Designing a minibinder for a Demequina NusG domain-containing protein

The target is a NusG domain-containing protein from Demequina, possibly a single domain of it.

Target sequence: MSRHRKASIVATTFAAVALAGCTDAGGLEIMNETDAGIEVNVDGIVDMVEPYGGVIYLDHGCTEGDVTITLADGTNLSVVGPVCPPDRIVVRDGAAALVTPASDG

Starting binder: GEEEEKFLKTRIVKGEKFVLLVKEYKIIVDGKEYLALSFKEKEPKEEVKEDEKKYQELRRSYADFKKSGNKAPWTVVNKKGDKIKFEITL

Folding the sequences together gives this model.
Amino acid sequence: MSRHRKASIVATTFAAVALAGCTDAGGLEIMNETDAGIEVNVDGIVDMVEPYGGVIYLDHGCTEGDVTITLADGTNLSVVGPVCPPDRIVVRDGAAALVTPASDG
Amino acid sequence: GEEEEKFLKTRIVKGEKFVLLVKEYKIIVDGKEYLALSFKEKEPKEEVKEDEKKYQELRRSYADFKKSGNKAPWTVVNKKGDKIKFEITL
């Protein structure tokens, strides 16, 4: 009595996890759309971003915590983390906003 | 939304600690034009060859370039924390 023949239909499931490992467009971007320099702090990495400039952190992936931004007038802004590419941060009009590319139009 | 893309050129930007391969594209998304930049880190003195693969990408609209006098200063930070600064002029 041989009832353990597996006439199994091969269920081919493609795991999409490999897309995250192969993406080369996953840099963390912060854009300064103001006319003054800003200071950004990403996981302890501090950079100055020039007026109307930007910074990208290559291969950073998601932040570990919040991203903090100090405006030229001393105002501190915070973007609640983790912040994950391809979302990006735009500083404009005294505020920091998280921008998701699906509706970037 | 419809996206159209045109490759423009490749630039090499050399820094003290690393080299960037920068690919520039014009893209149109829902009738709005952007300059898109794709970045690939290279080691110093590494032979740099063009390829078709896109890397980590940024976009800035032509309208936003106009606000900054058709210029955009960029800082690129690698995983080691080394930096390259350069300017794109539209």

Every structure and outcome here comes from comparing computed predictions, and none is measured.

Round 1. What does P73E do in the binder strand that pairs with the target? Result: it is predicted to be very damaging. Binder Pro73 rests against target Glu50, Tyr52 and Gly53 and makes a backbone hydrogen bond with Gly54. With glutamate, the model cannot place the binder reliably, perhaps because a compact ring gives way to a negative charge near target Glu50. The starting design remains the template.

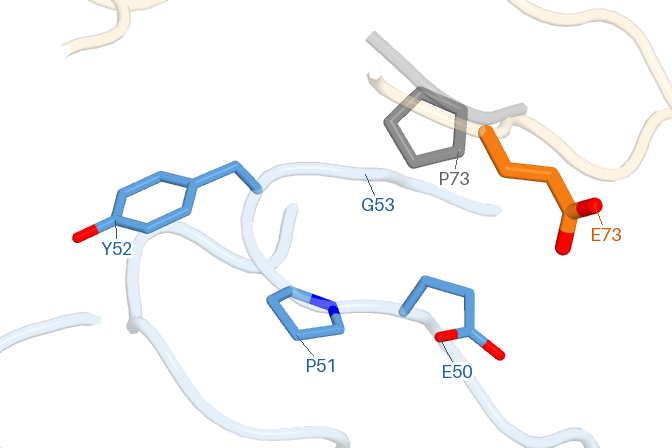
P73E, with the old side chain in gray, the new one in orange, and target Glu50, Pro51, Tyr52 and Gly53 in blue. Dashes in these pictures mark polar contacts in a single prediction; some don't hold up in repeat predictions, and the text doesn't count them.

Round 2. What about Q56N, which shortens an amide in a binder loop? Result: it is expected to enhance affinity, and it enters the template. Asn56 keeps the hydrogen bonds to target Asp59 and to the backbones of Gly27 and Asp59. It still lies against target Gly27 and Leu58, but no longer against Gly26 or Asp59. The shorter side chain may make the same bonds with less flexibility to lose.

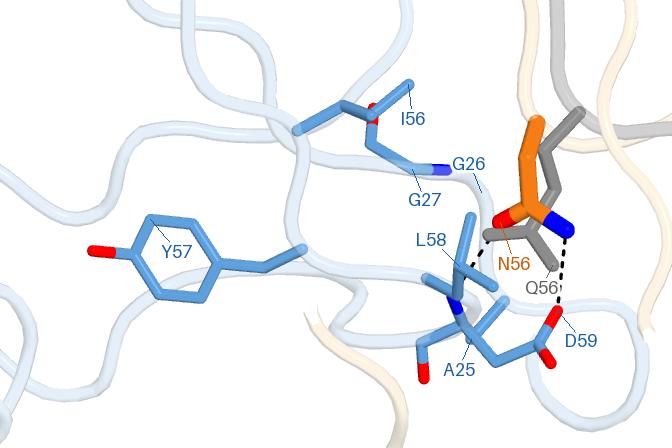
Q56N beside target Gly26, Gly27, Leu58 and Asp59.

Round 3. How does D64I fare in the binder's helix? Result: it is predicted to be tolerated, with no real change, so the template keeps Asp64. Isoleucine still touches target Glu33 and removes the like-charge pairing there, but gives up a salt bridge to target Arg92. Binder Arg60 also loses its bridge to Glu33. Gains and losses may cancel.

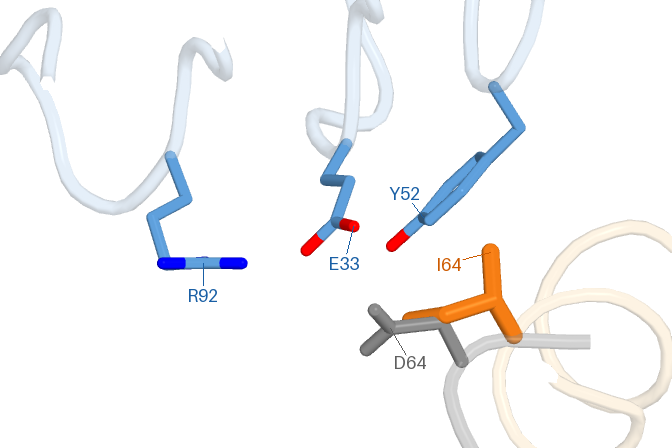
D64I with target Glu33, Tyr52 and Arg92.

Round 4. What happens when one binder strand takes both L58M and R60I? Result: the pair is predicted to be harmful and is dropped. Met58 touches target Glu29 and Ile56, as leucine does. Ile60 keeps the contact with target Met31 but cannot form arginine's salt bridge to Glu33. That loss is a possible cause, though this round cannot separate the two replacements.

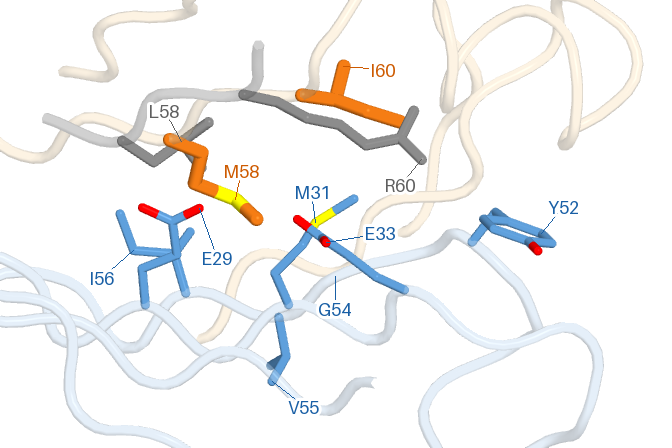
L58M and R60I near target Glu29, Met31, Glu33 and Ile56.

Round 5. Does D30T, in a binder loop, make a difference? Result: it is predicted to be harmless but no improvement, and is not kept. Asp30 has no lasting contact with the target, and threonine only grazes target Asp104, consistent with a peripheral position.

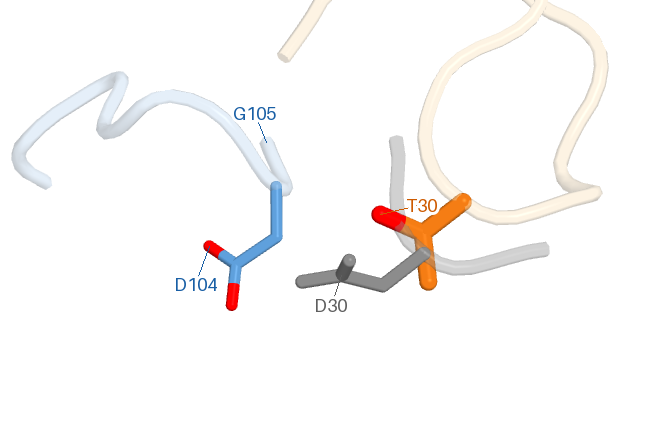
D30T near target Asp104 and Gly105.

Round 6. What does V76Y do in the pairing strand? Result: the design is far less likely to bind, by the model, so Val76 stays. Both side chains meet target Ile56 and Leu58. With tyrosine, however, binder Arg60 leaves target Met31, and binder Asp64 loses its packing against target Glu33 and its bridge to Arg92. The bulky ring may disturb how the wider interface sits.

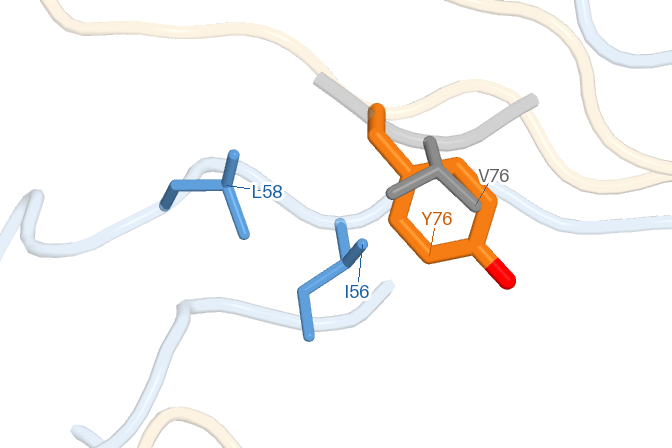
V76Y against target Ile56 and Leu58.

Round 7. How do I28K, in a binder strand, and N56Q fare together? Result: they give a poorer predicted binder, and neither is kept. Position 28 makes no stable target contact with either side chain. Gln56 resumes its original contacts, including packing against target Gly26 and Asp59. The outcome agrees with round 2, although Lys28 may contribute.

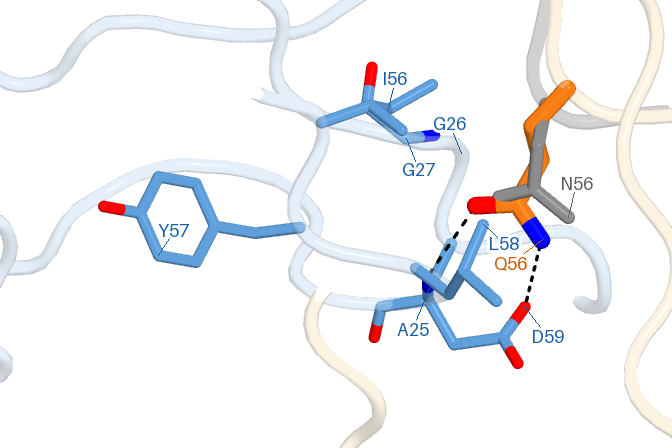
N56Q beside target Gly26, Gly27, Leu58 and Asp59.

Round 8. What about an aromatic ring at the same loop position, N56Y? Result: it is expected to reduce affinity and is set aside. Tyrosine adds contacts with target Gly26 and Ile56 and still hydrogen bonds to Asp59, but loses the bonds to the Gly27 and Asp59 backbones. The extra surface apparently does not make up for asparagine's polar fit.

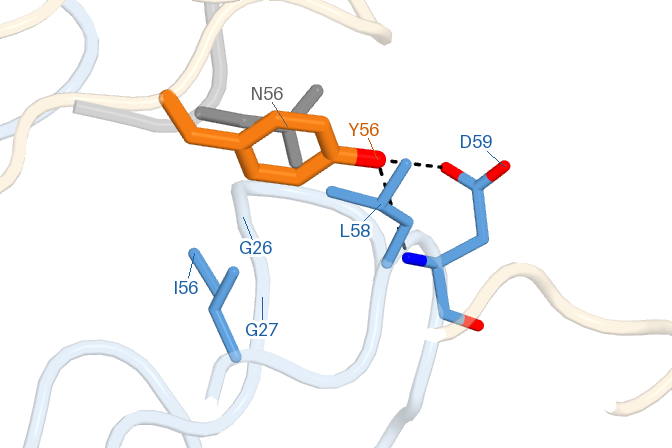
N56Y near target Gly26, Gly27, Ile56 and Asp59, with the old binder overlaid on the new pose.

Round 9. And an acid there, N56E? Result: it is predicted to be damaging, so Asn56 stays. Glutamate keeps the bond to the backbone of target Gly27 but loses both bonds to Asp59, and the binder shifts. Repulsion from Asp59 probably contributes. Length may matter too, since glutamine, tyrosine and glutamate are all longer than asparagine and all trail it.

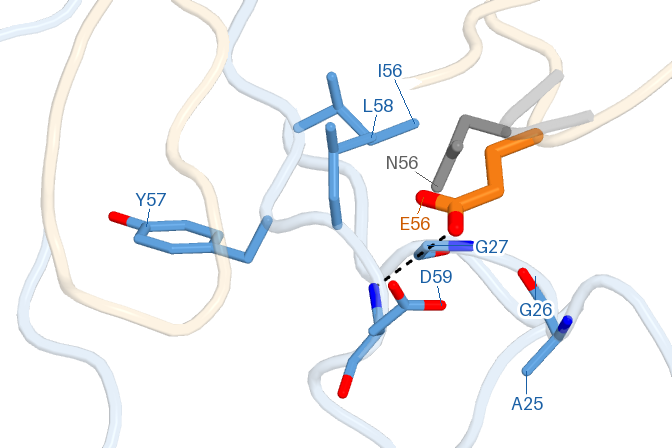
N56E with target Gly26, Gly27, Ile56 and Asp59.

Round 10. What comes of combining L58M with V76A, on two binder strands? Result: the pair is predicted to be advantageous, and both join the template. Met58 keeps leucine's contacts with target Glu29 and Ile56 and also reaches Gly54. Ala76 gives up target Ile56 but still touches target Leu58, which binder Phe18 now meets as well. The smaller alanine may leave room for this hydrophobic patch to repack, but neither replacement can be credited alone.

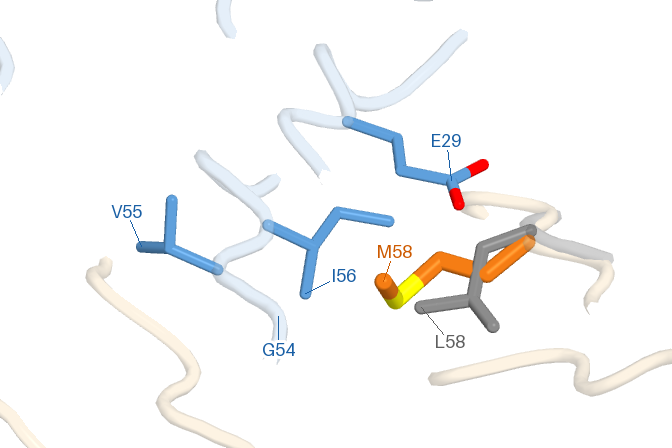
L58M against target Glu29, Gly54, Val55 and Ile56.

Round 11. What does E4Y do in the binder's first strand? Result: it is predicted to be very harmful, and Glu4 is retained. Neither residue holds a contact with the target, yet binder Asn56 loses its packing against target Gly27 and Leu58 and its bond to the Asp59 backbone. The contacts do not explain how the effect travels.

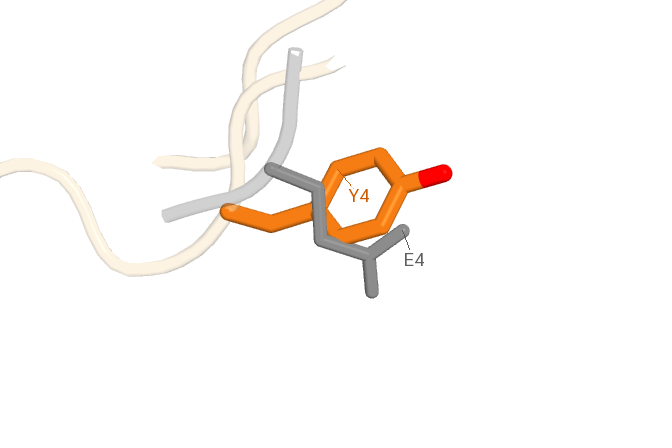
E4Y, with no target residue near enough to draw.

Round 12. How does Y34R, in the binder's third strand, turn out? Result: it gives a much poorer predicted binder and is discarded. Either side chain only brushes target Asp104. Elsewhere, binder Met58 loses target Gly54 and Ile56, and binder Arg59 loses its backbone bond to target Glu29, while binder Lys67 and Trp74 gain contacts. Tyr34 may help maintain the binder's own shape.

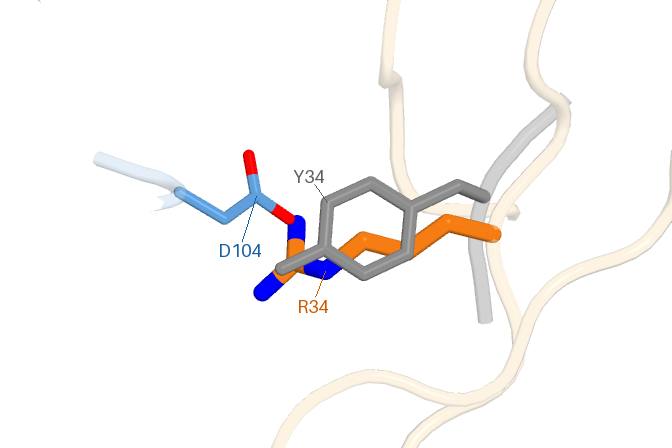
Y34R near target Asp104.

Round 13. What if one positive residue replaces another, as in R59K? Result: it is expected to reduce affinity, so Arg59 stays. From its strand, arginine makes a backbone bond to target Glu29, lies against Arg88 despite their like charges, and forms a salt bridge with Asp104. Lysine only skims target Met31, Arg88 and Gly105. Arginine's flat, branched tip probably suits this site better.

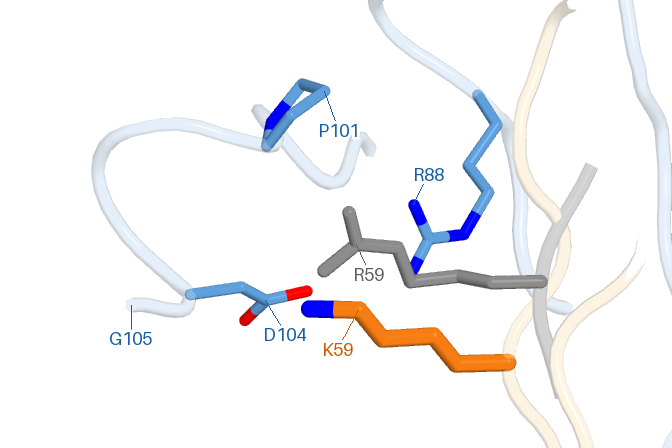
R59K with target Arg88, Pro101, Asp104 and Gly105.

Round 14. What do the strand replacements E3D and N78D do together? Result: the design is less likely to bind, by the model, and the template stands. Before and after, binder position 3 has no stable target contact and position 78 only grazes target Leu58. Binder Arg59 loses its bridge to target Asp104, but the contacts do not show why, or which replacement is responsible.

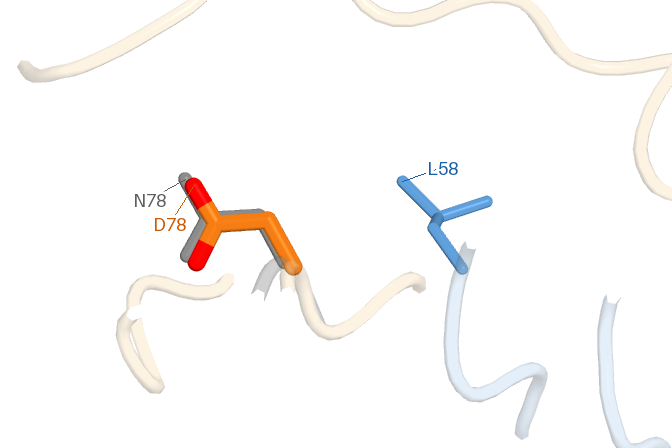
N78D near target Leu58, with the old binder overlaid on the new pose.

Round 15. What does R60I do by itself? Result: it is predicted to be severely damaging, and Arg60 is kept. Isoleucine preserves the contact with target Met31 but loses the salt bridge to Glu33. The bridges from binder Arg59 to target Asp104 and from binder Asp64 to target Arg92 also disappear. Round 3 loses the Glu33 and Arg92 bridges at no net cost, so the wider disruption may be what matters here.

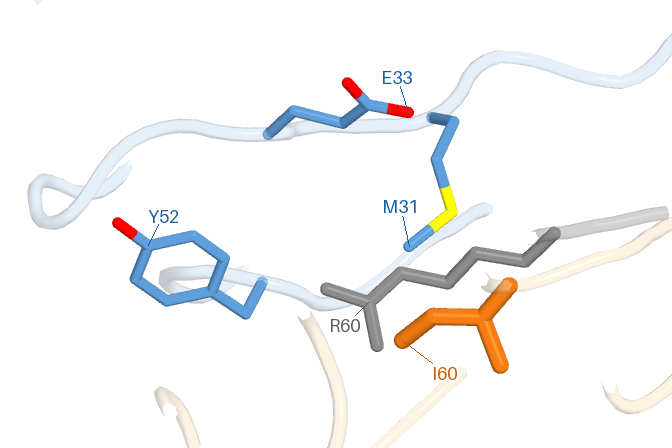
R60I beside target Met31, Glu33 and Tyr52.

Round 16. How does E4Y fare alongside D64N? Result: the pair is predicted to be harmful and is not adopted. Tyr4 again has no lasting target contact. Asn64 trades the bridge to target Arg92 for a hydrogen bond to Glu33. Binder Met58 loses target Gly54, and binder Arg59 loses its packing against target Arg88 and its bridge to Asp104. The setback is smaller than with E4Y alone, so D64N may soften it.

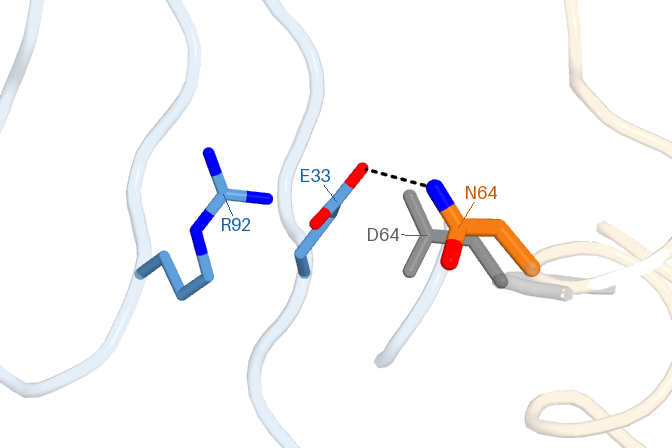
D64N with target Glu33 and Arg92.

Round 17. What happens with a ring at binder position 58, M58F? Result: it is expected to reduce affinity sharply, so Met58 stays. Phenylalanine meets target Met31 in place of Glu29, Gly54 and Ile56. Binder Asn56 also loses target Leu58 and both bonds to Asp59. The rigid ring probably cannot settle where leucine and methionine do.

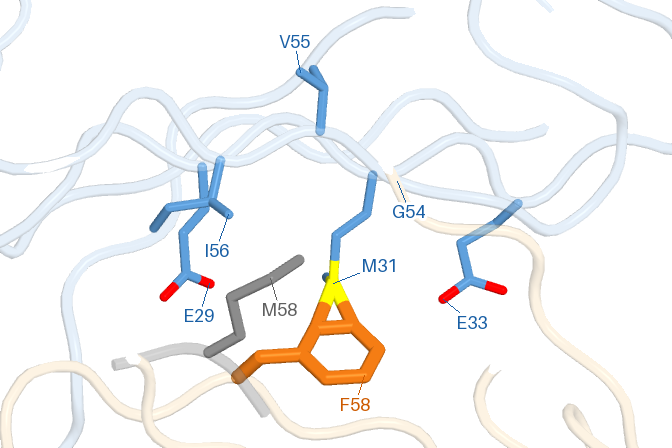
M58F among target Glu29, Met31, Gly54 and Ile56.

The best design is the template from round 10. It carries Q56N, L58M and V76A, has a confidently modelled interface, and is a far better predicted binder than the starting design.

Final binder: GEEEEKFLKTRIVKGEKFVLLVKEYKIIVDGKEYLALSFKEKEPKEEVKEDEKKYNEMRRSYADFKKSGNKAPWTAVNKKGDKIKFEITL

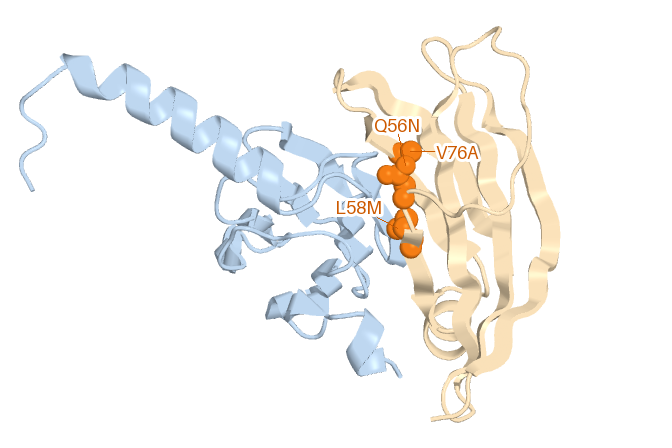
The final complex, with the target in pale blue, the binder in pale orange, and side chains that differ from the start as orange spheres.

What does this target want from a binder? The predictions favor strand pairing, with binder Pro73, Thr75 and Val77 making backbone hydrogen bonds to target Gly54, Ile56 and Leu58. Around target Ile56 and Leu58, they favor a hydrophobic patch that combines a flexible methionine at binder position 58 with a small alanine at 76, alongside binder Phe18, Leu20 and Phe39.

For polar contacts, they favor a short, neutral asparagine at binder position 56, bonding to target Gly27 and Asp59, and arginines at binder positions 59 and 60, reaching target Asp104 and Glu33 respectively. Binder positions 30 and 64 appear more forgiving.

On the binder, the predictions argue against glutamate at 73, longer side chains at 56, aromatic rings at 58 or 76, lysine at 59 and isoleucine at 60. They also favor keeping Glu4 and Tyr34, where the replacements tried carry a large predicted cost even though these residues make little or no contact with the target.